A binder at this site on a BON domain-containing protein from the Rhizobium/Agrobacterium group faces a mixed chemical problem. The edge of a β-strand offers backbone hydrogen bonds, but its nonpolar side chains lie among positively charged arginines, and a neighbouring helix presents a negatively charged glutamate.

Target sequence: MVFKAATFHGIAPTIESENAMRSALECEVANALAVAGGLDASDVTVTAVGQEIRLAGTVATSDEVRRASAVAEAMPGVRLVRNRILVG

Starting nanobody sequence: QVQLVESGGGLVQAGGTLKLSCAASGSISSFRSMAWYRQAPGKQRELVASITSGGSIKYADSVKGRFTISKDNAENTLYLRMNSLKPEDTAVYYCKAEEIRGGENLYYWGQGTQVTVSS

Here is the predicted structure of the unmutated complex.
């Protein structure tokens, strides 16, 4: 027997997604990755925390992992790149 | 989190000497490599010199014989001694460190120090 509490409207409000209004730096890095030659960034996630860029997700080759770091490092204002991209 | 702070830049006449320092807020002995890069206005950032934890050193062809990279693990400081400076050496010089920690590749950059070489 399953007991179920009464629901108000059946929905808990979602306040907002994390960083729905992303920083300019995060957007600039993401755009640079999207247009970079030698890199398929469609499964790469970019997060900016201050001047730190965090890269995660999957690329096809180890060269692409390094390429993603190089693109992020070149963006003005980036002081740290943390790369967790996997080869998948 | 390690921070890198460059110093020692400035205005110098051609033929002059400068010594750049890059102070790390933590131990540099664990870094896989450290390097100096430079960027002149309107140009891409380029490698000047690098040193690995194993002591291997590389120089850009344009600075060989004139620049010397070194580090002091006790002082947690990377150096670049720049001799026989030329106007084309004018650039912002950046310190970079590379570390592998917990399966992550970490690339640290300083804010840069301006070097201006007048004719």
């Amino acid at each position: 027997m399953v007991f179920k509490a009464a629901t108000f409207h059946g929905i808990a409000p979602t306040i907002e997604s994390e960083n729905a209004m992303r920083s300019a730096l995060e957007c600039e890095v993401a755009n640079a990755l999207a247009v970079a030659g030698g890199l398929d960034a469609s499964d790469v996630t970019v997060t900016a925390v201050g001047q730190e860029i965090r890269l995660a997700g999957t690329v096809a080759t180890s060269d692409e992992v390094r390429r993603a770091s190089a693109v992020a490092e070149a963006m003005p204002g980036v002081r740290l790149v943390r790369n967790r991209i996997l080869v998948g | 989190q390690v921070q890198l702070v460059e110093s020692g830049g400035g205005l110098v006449q051609a033929g002059g000497t400068l010594k750049l320092s890059c102070a790390a807020s933590g131990s540099i002995s664990s870094f896989r490599s450290m390097a100096w890069y430079r960027q002149a206005p309107g140009k891409q950032r380029e490698l000047v010199a690098s040193i690995t934890s194993g002591g291997s050193i590389k120089y850009a062809d344009s600075v060989k014989g004139r620049f010397t990279i070194s580090k002091d693990n006790a002082e947690n400081t990377l150096y670049l001694r720049m001799n026989s400076l030329k106007p084309e050496d004018t650039a912002v010089y950046y310190c970079k460190a590379e570390e592998i920690r917990g399966g992550e590749n970490l690339y640290y950059w300083g804010q840069g120090t301006q070097v201006t070489v007048s004719s």

All structures and outcomes described here are computed predictions, untested by experiment. Numbering is sequential along each chain and follows no antibody scheme. Each variant is compared with the template, the best design up to that point.

In the starting design, binder N105 and Y107 in CDR3 and framework W109 pair their backbones with target N83, V81 and R79, respectively. Binder Q1, L106 and Y108 gather around target L80. Binder E104 forms salt bridges with target R82 and R84, while binder K96 pairs with E73 on the target helix. From the framework, L4 and Q111 also meet target R79, and R45 hydrogen-bonds to the backbone of target E73.

Y107Q, in CDR3, is inferior to the starting template by the score. The tyrosine rests against target S69, E73 and V81, spanning helix and strand, whereas the glutamine variant cannot be placed reliably on the target. A flexible amide probably cannot stand in for the broad ring.

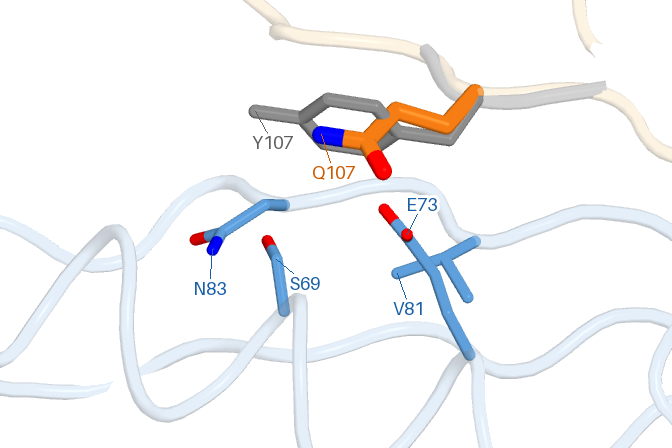
Y107Q laid onto the template's pose, with the old side chain in gray, the new one in orange and target S69, E73, V81 and N83 in blue. Throughout, dashed lines are the polar contacts of just the one model drawn; the text follows the consensus of the predictions, so the two can differ.

Y107P also scores as inferior, and no dependable complex emerges. Proline lacks both the aromatic ring and the backbone NH, so it may disturb the pairing with target V81 as well as the packing against the helix.

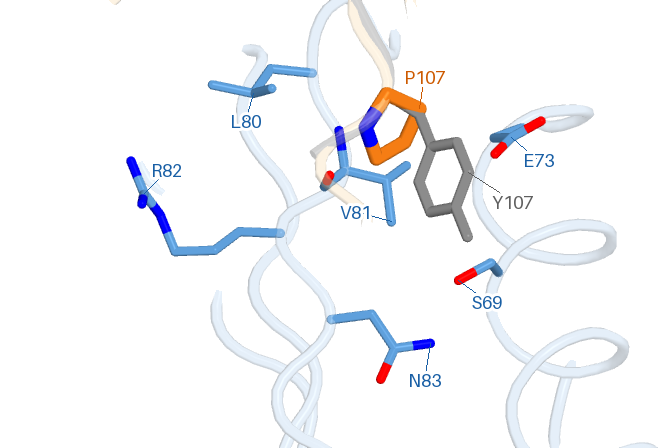
Y107P laid onto the template's pose, with target S69, E73 and L80 through N83.

F31L, in CDR1, gives an inferior variant. The phenylalanine has no persistent contact with the target, yet with leucine the binding arrangement becomes uncertain. The contacts do not explain this result.

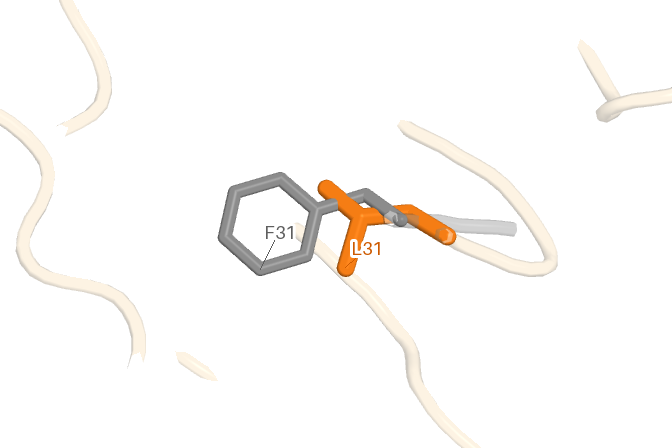
F31L, with no target residue near enough to draw.

With Y107V, the design is inferior to the template. The tyrosine's contacts with target S69, E73 and V81 give way to an ill-defined complex. Valine generally suits β-strands, but that preference apparently does not make up for losing the ring.

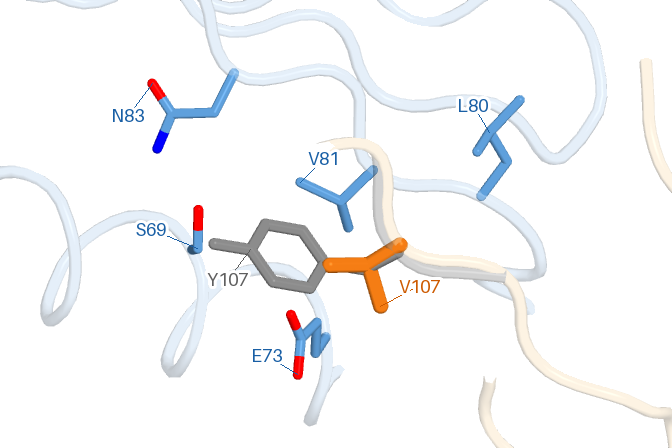
Y107V laid onto the template's pose, with target S69, E73, L80, V81 and N83.

Y107L is likewise inferior by the score. Leucine reaches further than valine, but this variant also has no trustworthy placement. Nonpolar character alone seems insufficient where the target's helix and strand meet.

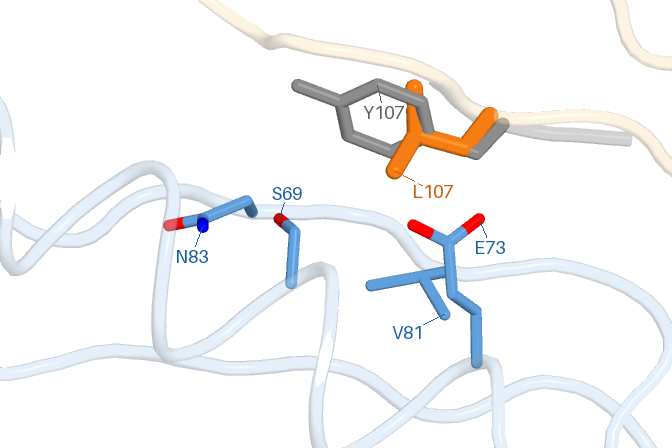
Y107L beside target S69, E73, V81 and N83.

The CDR3 replacement L106E proves inferior. Leucine lies against target L80 and R82, and the glutamate variant's position on the target is unresolved. Although a carboxylate could in principle pair with the arginine, nonpolar cover for L80 and the hydrocarbon stem of R82 may matter more.

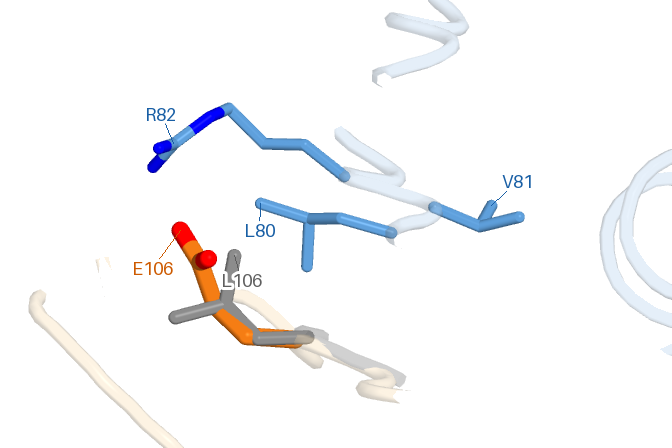
L106E laid onto the template's pose, with target L80, V81 and R82.

At the base of CDR3, K96F is inferior by the score. It removes the charge needed for the salt bridge with target E73, and the model settles on no reliable complex. This suggests that the acidic helix residue favors a positive partner.

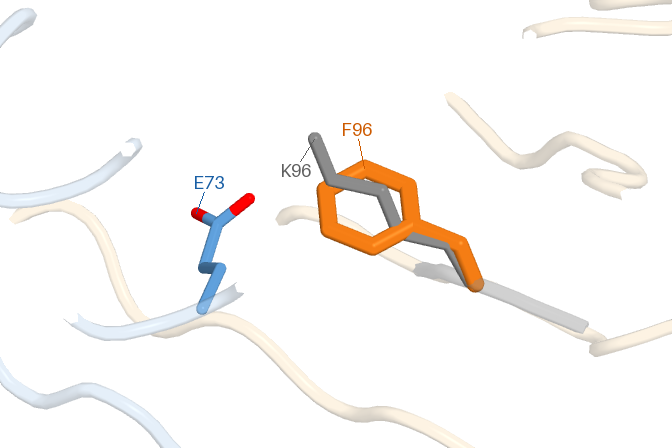
K96F laid onto the template's pose, with target E73.

Y107W ranks as inferior to the template. Tryptophan keeps an aromatic surface at the position that meets target S69, E73 and V81, yet the variant has no convincing bound arrangement. The size and shape of tyrosine, and possibly its hydroxyl, appear to count beyond aromaticity.

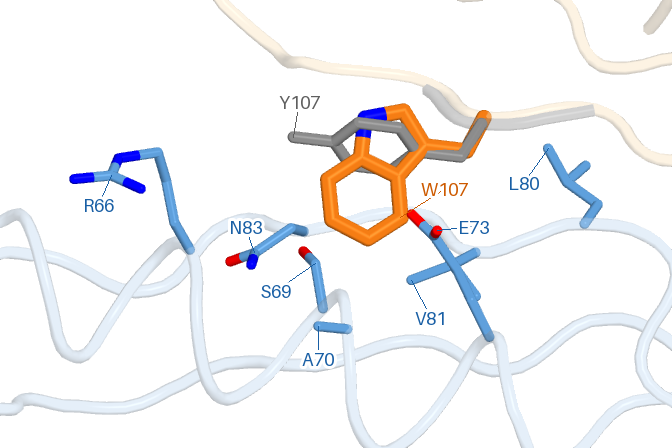
Y107W laid onto the template's pose, with target R66, S69, A70, E73, L80, V81 and N83.

N105W, in CDR3, is superior by the score, and this variant becomes the template. Tryptophan keeps the backbone hydrogen bond that asparagine makes with target N83, while binder W109 gains a hydrogen bond to target E73. The new side chain adds no packing contact, so its benefit may be indirect, perhaps because tryptophan favors an extended backbone more than asparagine does.

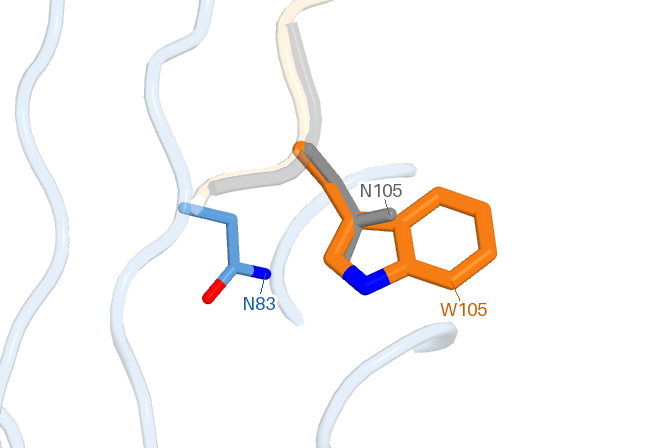
N105W beside target N83.

Adding G103D in CDR3 yields a superior variant, and the template now carries G103D/N105W. Glycine only grazes target N83, and aspartate brushes target R84 as well. A negative charge near this arginine plausibly helps, although no salt bridge from the new residue is modelled.

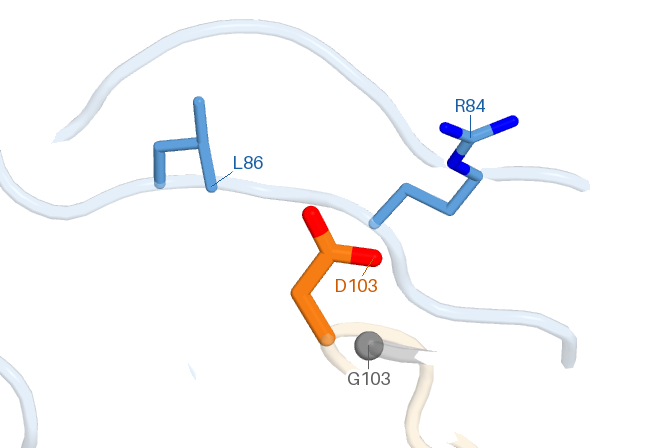
G103D with target R84 and L86.

Y108V, in CDR3, is far inferior to this template. Tyrosine leans on target L80, whereas the valine variant cannot be positioned with confidence. The short, branched side chain probably covers too little of that leucine.

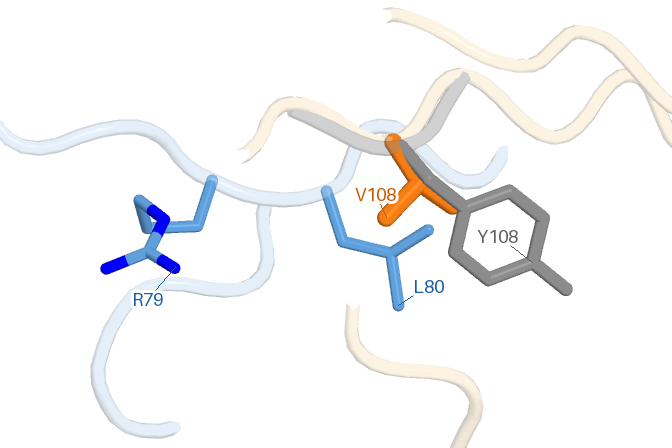
Y108V with target R79 and L80.

By the score, Y108W is inferior. Tryptophan still meets target L80, as tyrosine does, but binder Q1 loses its contact with the same residue. The larger ring may disturb the arrangement of side chains around the leucine.

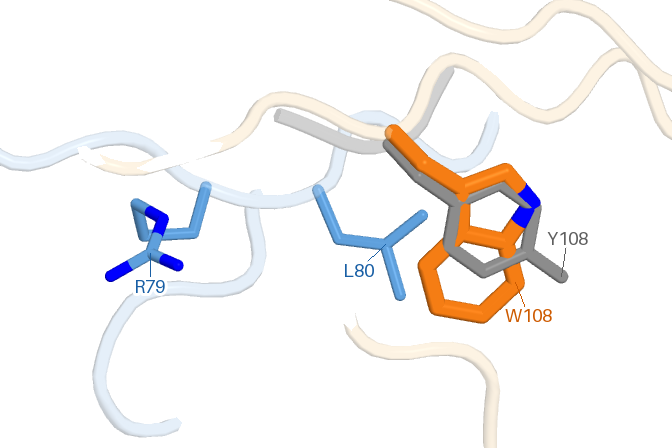
Y108W with target R79 and L80.

The CDR3 replacement I100R is superior and is carried forward, making the template I100R/G103D/N105W. Neither isoleucine nor arginine keeps a stable contact with the target, so the interface offers no direct explanation.

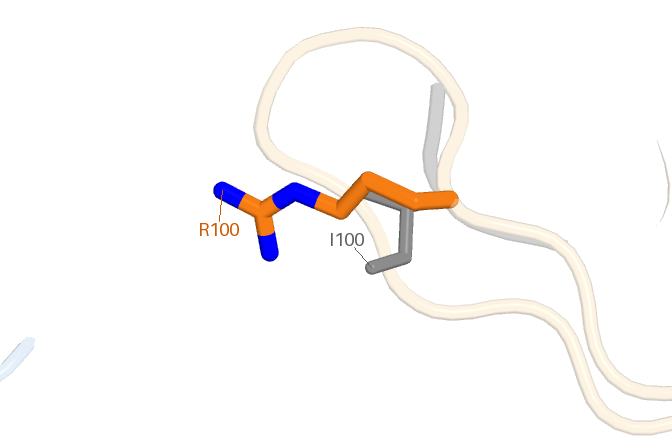
I100R, with no target residue near enough to draw.

Y108F scores about level with the template and is not adopted. Phenylalanine rests on target L80 just as tyrosine does. Taken with the valine and tryptophan variants, this suggests that a six-membered aromatic ring fits here and that the hydroxyl adds little.

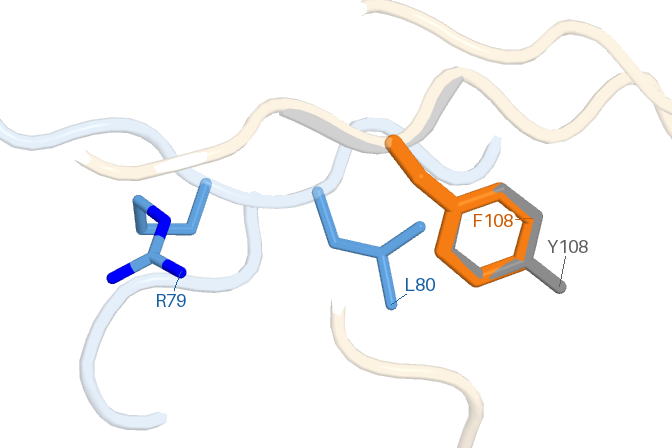
Y108F with target R79 and L80.

Y107I is inferior by the score. Isoleucine preserves the backbone pairing with target V81 and the contact with E73, but no longer packs against S69 or V81. Binder L4 also loses its backbone hydrogen bond to target R79. The smaller side chain seems to span helix and strand less well than tyrosine.

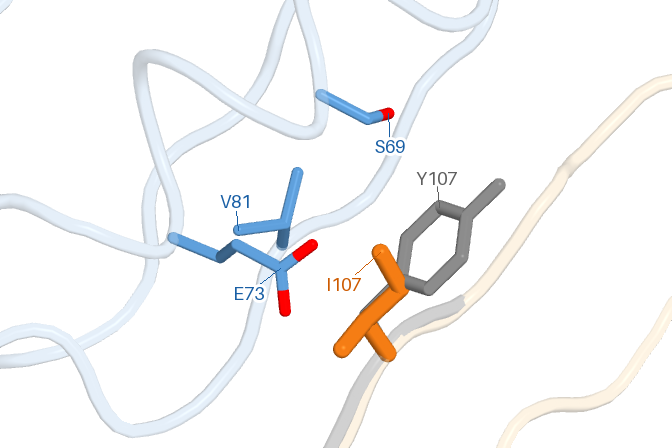
Y107I with target S69, E73 and V81.

Y107L, now made on the I100R/G103D/N105W template, is far inferior. Leucine nevertheless retains the packing against target S69, E73 and V81 and the backbone bond to V81. Elsewhere, binder R101 no longer lies close to the like-charged target R82, which should if anything help. These contacts do not account for so large a decline, though a flat ring may fit the same partners more closely.

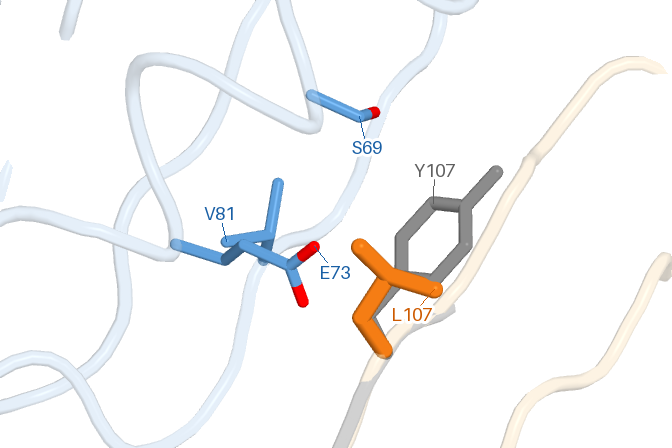
Y107L with target S69, E73 and V81.

In CDR2, G54S is roughly equivalent to the template by the score, and glycine is retained. Neither residue engages the target in any lasting way, which is consistent with a position outside the interface.

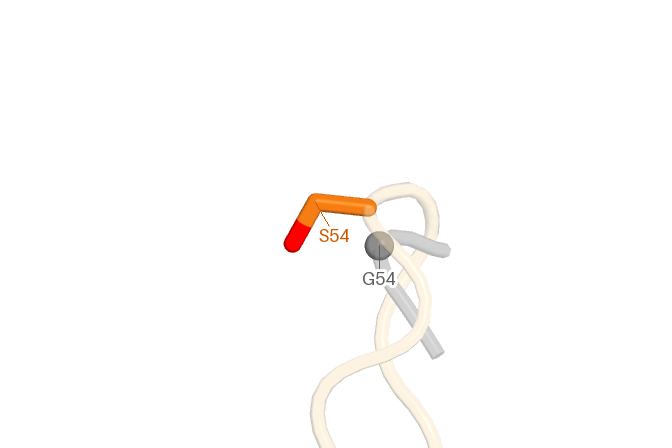
G54S, with no target residue near enough to draw.

The best design overall is I100R/G103D/N105W, which is far superior to the starting nanobody by the score and has a confidently predicted interface. It keeps nearly all the starting contacts, although neither the original hydrogen bond from binder R45 to target E73 nor the later one from binder W109 persists. Binder R101 sits near target R82, a possible source of repulsion.

Final nanobody sequence: QVQLVESGGGLVQAGGTLKLSCAASGSISSFRSMAWYRQAPGKQRELVASITSGGSIKYADSVKGRFTISKDNAENTLYLRMNSLKPEDTAVYYCKAEERRGDEWLYYWGQGTQVTVSS

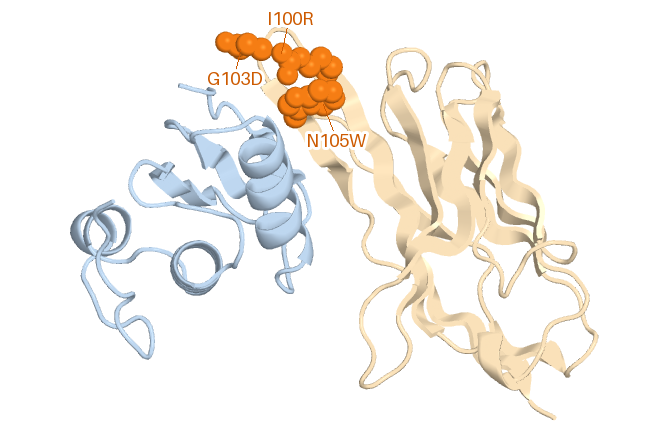
The whole final complex, with the target in pale blue, the binder in pale orange and the side chains of I100R/G103D/N105W as orange spheres.

Against this target, the predictions favor a binder whose positions 105, 107 and 109 pair through the backbone with target N83, V81 and R79. Position 107 prefers tyrosine, spanning helix and strand, over every alternative examined. Target L80 is best covered by leucine at binder position 106 and tyrosine or phenylalanine at 108. Complementary charges flank this core, with binder K96 facing target E73 and binder E104 facing target R82 and R84, although the roles of E104 and W109 rest on modelled contacts alone. Tryptophan at 105, aspartate at 103 and arginine at 100 are also favored, despite little or no side-chain contact with the target. The predictions argue against aliphatic residues, glutamine, proline or tryptophan at 107, valine or tryptophan at 108, glutamate at 106, phenylalanine in place of the charge at 96, and leucine at 31.